Scientist: The starting design is a nanobody against a Bdellovibrio protein containing a type IV Mrr restriction endonuclease domain.

Target: MVVLPLWREGLFMVQFLLSTLLSVSAAQAKDIRPLFDALADSGARYEIVGTVCEQVAKLNLEQDYPAPDYYVVTGIYYGNKKHVIGELDVVVFKSSDNKAVLVGEVKCWTNLSSARSKAMDQRQRFKAALSNGGGLIMGCTSQQTGCSFSKKNFKAVEKFVSISQDGGEKRGFDMTLGYSLEEMMVLREQLMQCQQRGECERP

Nanobody: QVQLQESGGGLVQPGGSLRLSCAASGFTISGRALRWYRQAPGEEREFVAFISGKDGRTNYADSVKGRFTISRDNGKNTLYLQMNSLKPEDTAVYFCVASNENNRYSWGQGTQVTVSS

The two are predicted to dock like this:
């Protein structure tokens, strides 16, 4: 019965479940069911701890940068012929010319000050790689169509942002996911279990 | 307008068979994961069957394994559930589910299956 209201879009049944959750947990827990529904078929590697937060960042950015004018890619690595130098957690591209308009580093860490420092290091490392005269090899960490990028896709990035779970704004993060670390870890576990049961798309 | 429409439910005797269909309109099912759920009176919705949009892999609830088969016909934009060896415990409203654009689920309105002597 309780699960049925969560599977329908009726406001009455959703409000009943939200009231029950608020009664038990004293008002801090948000309903993550819409995130689960949105990500159940992502096929992302949720056993990797940061993946859930990168996927939620993608969902949030898709609201601000909607298809078909934009598209969002997670997990772009960059490097040279010898090794991978780094990874971009989330990138927004304009569909008309495939130019990146936003590059984001996503951190869901207990220690948000350390996470912010790491995100800034990653940002500066990528900016340095763009500025060097040498070639830059880029690709996606997952198999996806259209993953052919080079420095020219990144010549006019408008924004470099750092993204964290809620609370990071007080530690200098540019954006938050709108959910706590605990909520993100519950979502991750649900998605992993769904994949293990064979009820969701797998990597 | 995005829509899923189930059909093929009805009254059947134990041991009998039914084939449910779910026609999609307003979006294409090709490449999407598709699911069947069911709900008996007074119970919560339960998972029945899954078919992957990536590679066609299927999975079933333990209670229906070996008796039910999920399939799809992308050309007809339709999902199927073949139900064999039906039992009274299979009596429920059956719903098809697909992801649509913006990663929201679309649900059908359901079709009743009644297994009774």
């Amino acid at each position: 019965m309780v699960v049925l209201p969560l599977w329908r879009e009726g406001l009455f049944m959703v409000q009943f479940l939200l009231s029950t959750l608020l009664s038990v947990s004293a008002a801090q827990a948000k309903d993550i069911r819409p995130l689960f529904d949105a990500l159940a078929d992502s096929g992302a590697r949720y056993e990797i701890v940061g993946t859930v937060c990168e996927q939620v960042a993608k969902l949030n950015l898709e609201q601000d940068y909607p298809a078909p004018d934009y598209y969002v890619v997670t997990g772009i690595y960059y490097g040279n012929k010898k090794h991978v130098i780094g990874e971009l957690d989330v990138v927004v591209f304009k569909s008309s010319d495939n130019k990146a308009v936003l590059v984001g580093e996503v951190k869901c860490w207990t220690n948000l000050s350390s996470a912010r420092s790491k995100a800034m290091d990653q940002r500066q490392r990528f900016k340095a790689a763009l500025s060097n005269g040498g070639g830059l090899i880029m690709g996606c960490t997952s198999q996806q169509t259209g993953c052919s990028f080079s420095k020219k896709n990144f010549k006019a990035v408008e924004k470099f942002v750092s993204i964290s779970q809620d609370g990071g704004e007080k530690r200098g993060f540019d954006m938050t996911l709108g959910y706590s670390l605990e909520e993100m870890m519950v979502l991750r576990e649900q998605l992993m279990q769904c994949q293990q049961r064979g009820e969701c798309e797998r990597p | 307008q995005v829509q899923l429409q189930e059909s093929g439910g009805g009254l059947v005797q134990p041991g009998g068979s039914l084939r449910l269909s779910c026609a999609a309109s307003g979006f294409t099912i090709s490449g999407r994961a598709l699911r069947w759920y069911r709900q008996a009176p007074g119970e919560e919705r339960e998972f029945v069957a899954f078919i992957s949009g990536k590679d066609g892999r299927t999975n079933y609830a333990d209670s229906v394994k070996g008796r039910f088969t999920i399939s799809r016909d992308n050309g007809k934009n339709t999902l199927y559930l073949q139900m064999n060896s039906l039992k009274p415990e299979d009596t429920a409203v059956y719903f098809c589910v697909a992801s649509n654009e913006n990663n929201r689920y679309s649900w059908g309105q359901g079709t009743q299956v009644t297994v009774s002597s």

How does it sit, numbering each chain sequentially?

Colleague: Every structure and binding outcome here is computed, not measured. CDR2 lies along the target's loop from Gly198 to Arg202, surrounding Glu201. Arg35 in CDR1 links that loop to target Asp41, and CDR3 reaches Asp41 and helical Asp37. From the framework, Phe47 rests on target Glu199 and Arg45 on target Arg8.

Scientist: The first step is Ala33 to Ser in CDR1 and Phe50 to Met in CDR2. Both original residues touch target Glu201, and Phe50 also covers Glu199 and Cys200. What happens?

Colleague: Predicted binding is essentially unchanged, so the starting design stays. Ser33 hydrogen-bonds to Glu201, Met50 loses Cys200, and a shifted pose lets binder Arg45 pair with target Asp37. Gains and losses may cancel.

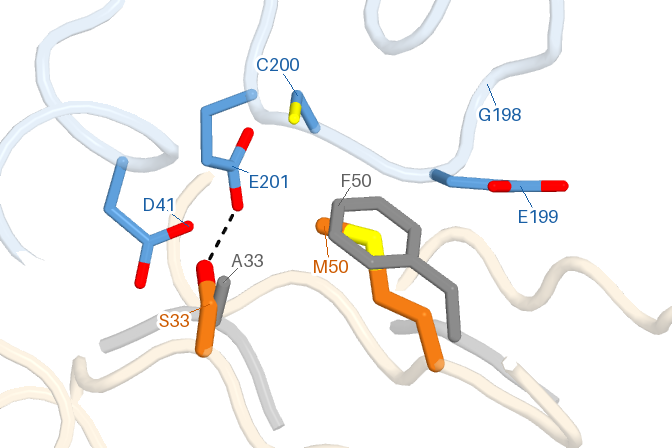
Phe50 to Met and Ala33 to Ser, with old side chains gray, new ones orange, and target residues including Glu199 and Glu201 blue. Each close-up shows one of several predicted models, with close polar atoms joined by dashes; the text goes by what most predictions agree on, which may be fewer bonds.

Scientist: What about Phe50 to Leu with Gly53 to Asp? The glycine's backbone hydrogen-bonds to target Glu201.

Colleague: That ranks far lower. Leu50 no longer reaches Glu201, Asp53 only grazes it, and binder Lys54 loses it too. A smaller side chain and an acid near a glutamate could both loosen that hold.

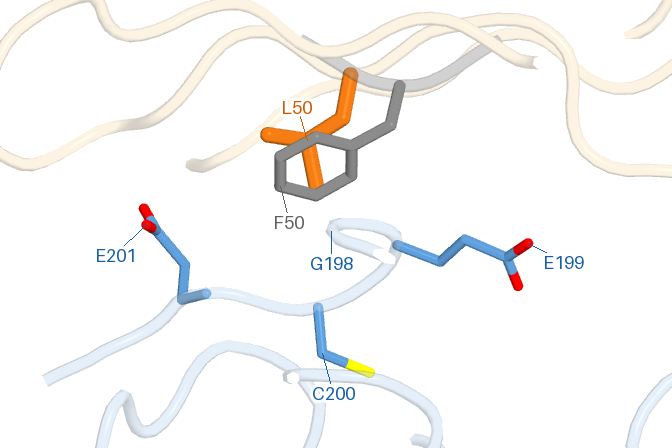
Phe50 to Leu beside target Gly198 through Glu201.

Scientist: Next, Arg35 to Asn and Asn59 to His in CDR2. Arg35 forms a salt bridge with target Asp41 and bonds to Glu199's backbone; Asn59 bonds to target Arg197's backbone and touches Gly198.

Colleague: The variant comes out far behind in the prediction, with no reliable pose. Short, neutral asparagine probably cannot span arginine's partners, though the histidine may contribute.

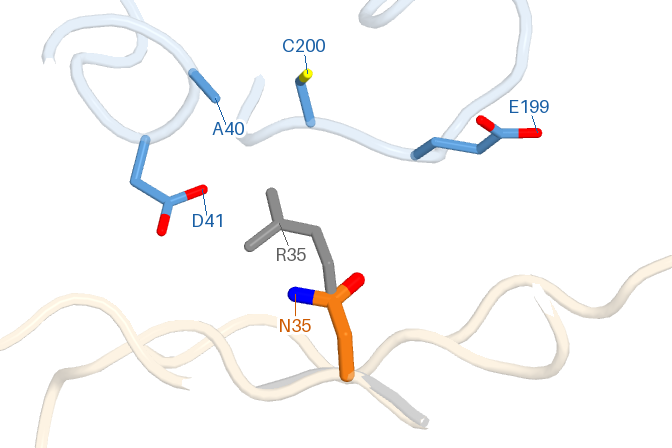
Arg35 to Asn near target Asp41 and Glu199, with the variant laid onto the earlier pose.

Scientist: In CDR3, Ser99 hydrogen-bonds to target Asp41 and Tyr105 rests on Asp37. How do Ser99 to Asp and Tyr105 to His fare?

Colleague: Predicted binding is greatly reduced. His105 keeps touching Asp37 and bonds to its backbone, but Asp99 replaces a hydrogen bond with a negative charge beside Asp41. Repulsion is the likelier cause.

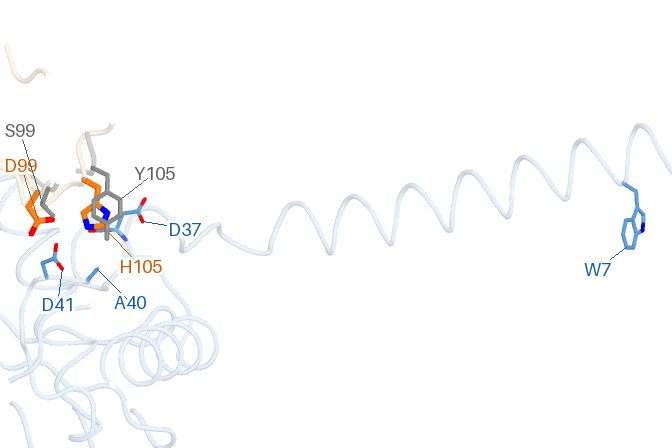
Tyr105 to His and Ser99 to Asp near target Asp37 and Asp41.

Scientist: And Ala33 to Arg with Phe50 to Tyr, both at positions touching target Glu201?

Colleague: This is expected to be a much weaker binder, and no dependable pose emerges. Enlarging both side chains might crowd the loop, but there are no contacts to confirm that.

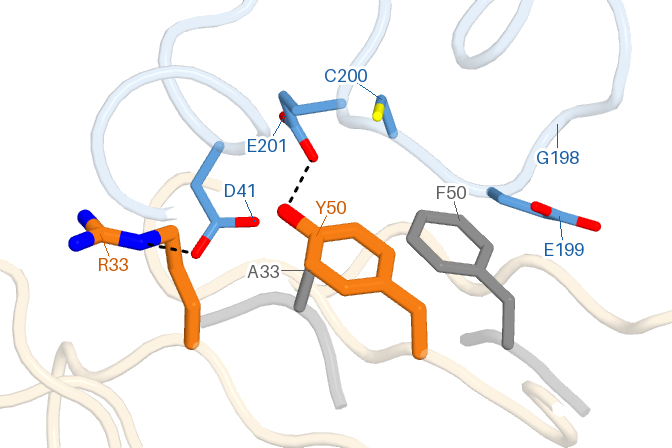
Phe50 to Tyr and Ala33 to Arg near target Glu199 through Glu201.

Scientist: Then Gly53 to Ala and Arg57 to Thr in CDR2. Gly53 bonds to target Glu201; Arg57 bonds to Cys200's backbone and lies against the similarly charged Arg202.

Colleague: It ranks about level, so we keep the starting design. The pose shifts, Ala53 preserves the backbone bond, and Thr57 makes no lasting contact. Losing arginine's contacts may be offset by relieving its repulsion.

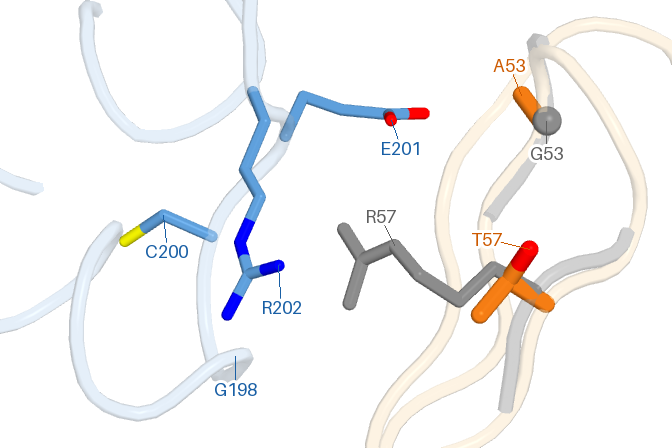
Arg57 to Thr and Gly53 to Ala beside target Cys200 through Arg202.

Scientist: What of Lys54 to Arg in CDR2 and Asn103 to Lys in CDR3? Lys54 touches target Glu201 and bonds to Arg202's backbone. Asn103 only brushes target Asp37, Ala38, Leu59 and Glu62.

Colleague: The pair is predicted to bind more tightly and becomes the best design so far. In a shifted pose, Arg54 keeps Glu201 and bonds to the backbones of target Asp41 and Ser42. Lys103 packs against Ala38, shares a backbone hydrogen bond with it, and forms a salt bridge with Glu62 despite nearby target Lys58. Either mutation could be helping.

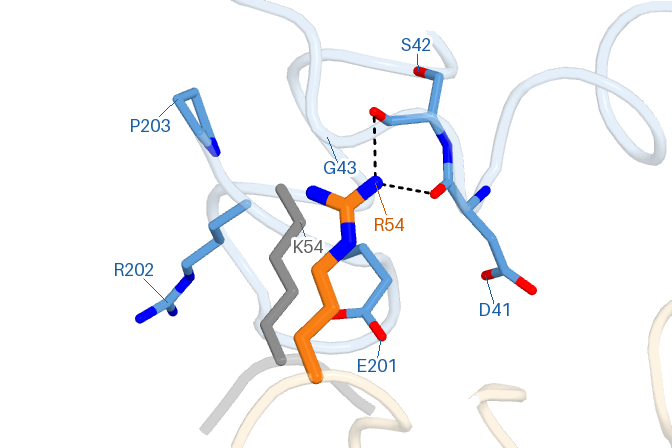
Lys54 to Arg near target Asp41, Ser42, Glu201 and Arg202.

Scientist: From there, Arg54 to Lys and Asn59 to Thr. Arg54 has those new backbone bonds, and Asn59 still meets target Arg197 and Gly198.

Colleague: Predicted binding is improved, and this is now the best design so far. Lys54 returns to Arg202's backbone, while Thr59 both touches Gly198 and bonds to its backbone. Threonine's short reach may suit that spot, and Arg54 appears dispensable. We carry Thr59 and Lys103 forward.

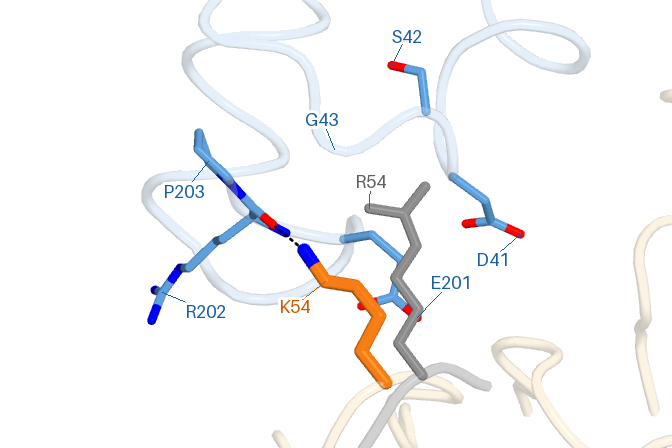
Arg54 to Lys near target Asp41, Ser42, Glu201 and Arg202.

Scientist: Now Asn102 to Lys and Tyr105 to Arg, both in CDR3. Asn102 has no stable target contact, and Tyr105 lies on target Asp37.

Colleague: This comes out ahead in the prediction, so both mutations join the best design so far. Arg105 keeps the packing and adds a salt bridge with Asp37, a plausible source of the gain. Lys102 finds no steady partner, though its charge might help near an acidic surface.

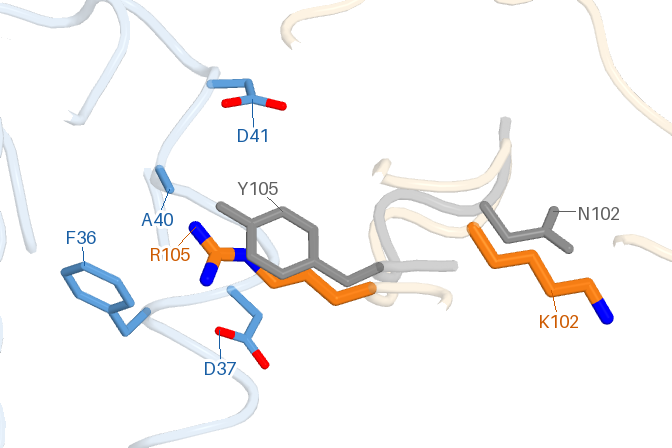
Tyr105 to Arg and Asn102 to Lys, with target Asp37 and Asp41.

Scientist: How about Ser99 to Ala and Lys103 to Phe? Ser99 bonds to target Asp41; Lys103 now touches target Ala38 and Leu59 and pairs with Glu62.

Colleague: That is predicted to bind more weakly. Ala99 scarcely meets Asp41, and Phe103 retains only Ala38. Each removes a polar interaction with an acid, so either could account for it.

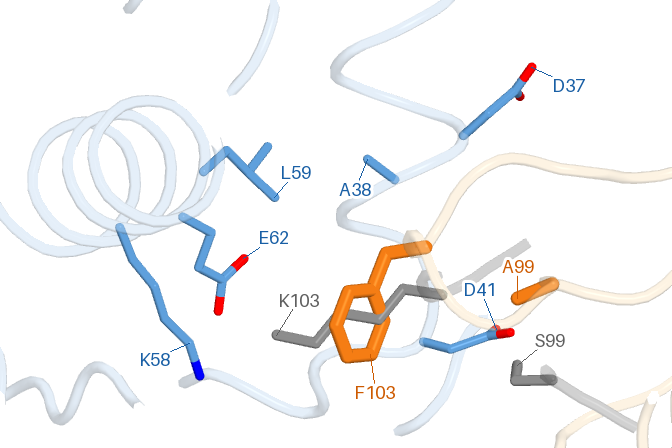
Lys103 to Phe and Ser99 to Ala near target Ala38, Asp41 and Glu62.

Scientist: Consider Arg35 to Asp with Thr59 to Val. Arg35 links target Asp41 and Glu199, and Thr59 bonds to Gly198.

Colleague: It ranks far lower and yields no trustworthy pose. Presumably Asp35 faces repulsion from the target's acids, while valine has threonine's shape without the hydroxyl for bonding.

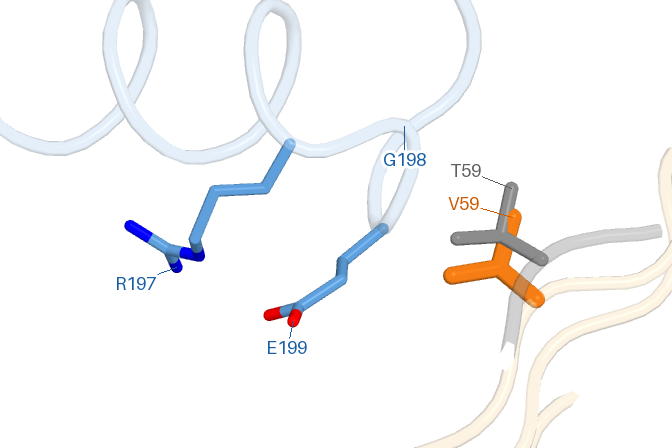
Thr59 to Val beside target Arg197 through Glu199.

Scientist: And Phe50 to Leu with Ser52 to Arg in CDR2? Phe50 covers target Glu199 through Glu201, and Ser52 hydrogen-bonds to Glu201.

Colleague: Predicted binding falls sharply. Arg52 forms a salt bridge with Glu201 but also approaches positive target Arg202. Leu50 holds only Glu199, and binder Lys54 slips off Glu201. The new charge pair seemingly cannot make up for the lost packing.

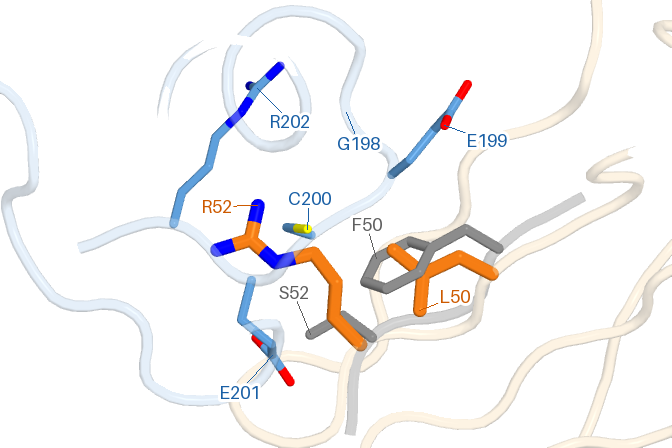
Phe50 to Leu and Ser52 to Arg beside target Glu199 through Arg202.

Scientist: What about Phe50 to His and Lys54 to Asn, where both current residues lie against target Glu201?

Colleague: The result is expected to be a far weaker binder. Both new residues hydrogen-bond to Glu201, and His50 also bonds to Gly198's backbone, but it packs only against Glu199. Polar bonds, which compete with water, may be a poor trade for broad packing and a positive charge.

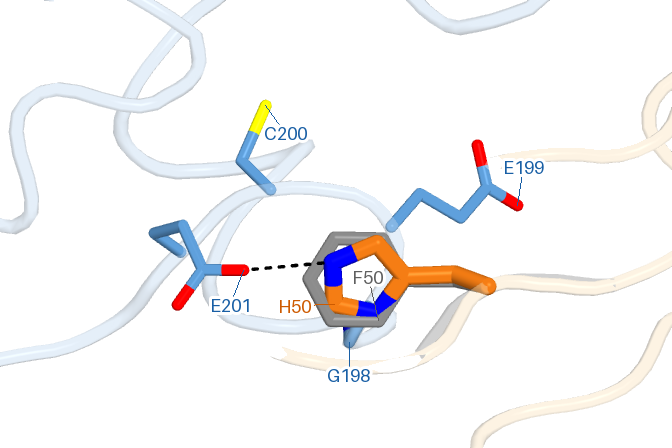
Phe50 to His near target Gly198 through Glu201, with the old binder laid onto the new pose.

Scientist: Next come Thr59 to Asn and Lys103 to Tyr. Thr59 bonds to target Gly198, and Lys103 pairs with target Glu62.

Colleague: This lands far behind in the prediction. Asn59 bonds to Arg197's backbone again. Tyr103 touches target Ala38 and Leu59 and makes a backbone bond with Ala38, but the salt bridge is gone. That loss probably matters, and giving up threonine may add to it.

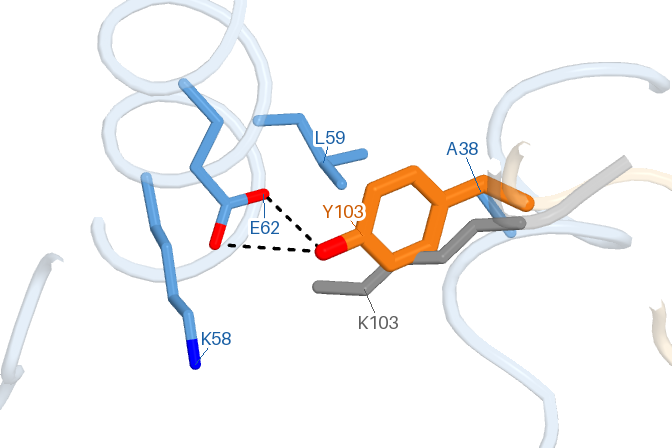
Lys103 to Tyr among target Ala38, Lys58, Leu59 and Glu62.

Scientist: Then Arg35 to Trp with Phe50 to Arg. Arg35 pairs with target Asp41, while Phe50 spans Glu199 through Glu201.

Colleague: It is predicted to bind much more weakly. Trp35 rests on Asp41 and keeps the Glu199 backbone bond, and Arg50 forms salt bridges with Asp41 and Glu201. However, the pose shifts: binder Ala33 and Gly53 lose Glu201, and Lys103 leaves Ala38. Even with binder Lys54 now pairing with Glu201, the added charge pairs apparently do not replace the earlier fit.

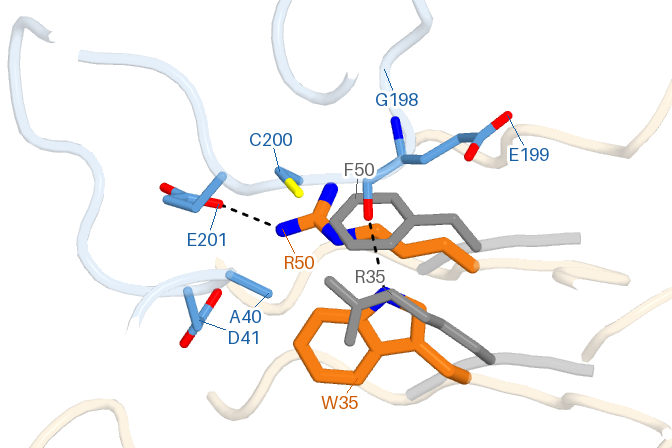
Phe50 to Arg and Arg35 to Trp near target Asp41, Glu199 and Glu201.

Scientist: How do Lys54 to Arg and Lys103 to Tyr do together? The lysines meet target Glu201 and Glu62, respectively.

Colleague: They rank lower. Arg54 keeps Glu201 and bonds to Arg202's backbone, whereas Tyr103 touches only Ala38. Every aromatic replacement at 103 has lost Glu62 and fallen behind, which suggests the charge matters, although each had a companion mutation.

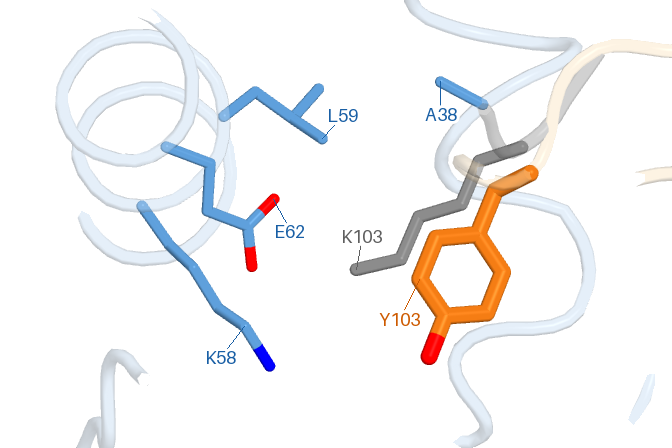
Lys103 to Tyr near target Ala38, Leu59 and Glu62.

Scientist: And Phe50 to Thr with Lys54 to Tyr, again replacing residues that lie against the target's Glu201 loop?

Colleague: Predicted binding is greatly reduced. Both new side chains merely skim the loop, and the pose shifts. Binder Arg104 picks up target Glu62, but Ser99 loses its Asp41 bond and Lys103 leaves Ala38. Threonine is probably too small to stand in for the ring.

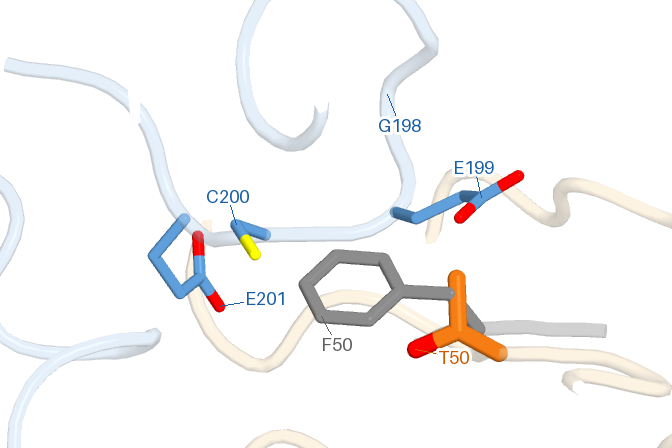
Phe50 to Thr beside target Gly198 through Glu201.

Scientist: Which design is best overall, and what does this target want?

Colleague: It is the one carrying Asn59 to Thr, Asn102 to Lys, Asn103 to Lys and Tyr105 to Arg. It ranks far above the start and has a confidently predicted interface.

Final design: QVQLQESGGGLVQPGGSLRLSCAASGFTISGRALRWYRQAPGEEREFVAFISGKDGRTTYADSVKGRFTISRDNGKNTLYLQMNSLKPEDTAVYFCVASNEKKRRSWGQGTQVTVSS

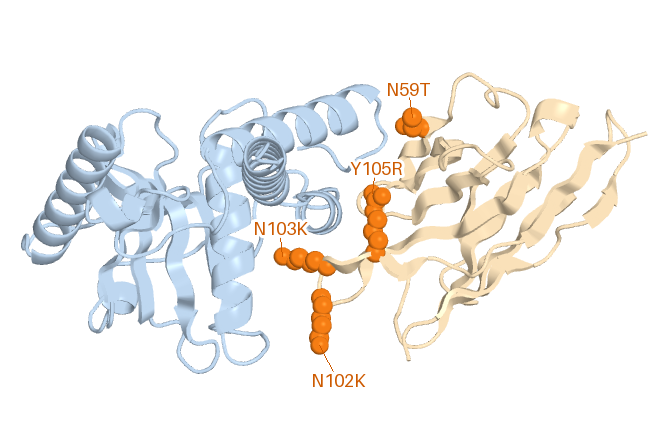
The whole final complex, with the target pale blue, the binder pale orange, and side chains that differ from the start as orange spheres.

Colleague: The predictions favor a close fit on the target's loop: Phe50 across Glu199 through Glu201, small residues at 33, 52 and 53 around Glu201, Lys54 alongside, and Thr59's hydroxyl at Gly198. They also favor positive side chains placed to meet particular target acids, with Arg35 at Asp41, Lys103 at Glu62 and Arg105 at Asp37, supported by Ser99's hydrogen bond to Asp41. Binder Arg57 looks replaceable, and Lys102's role is uncertain.

Since mutations came in pairs, each position's contribution is an inference. Still, the predictions argue against acids at 35, 53 or 99, aromatics at 103, and arginine at 33, 50 or 52, even where it adds a salt bridge. They also discourage replacing Phe50, where only methionine, alongside Ser33, holds level.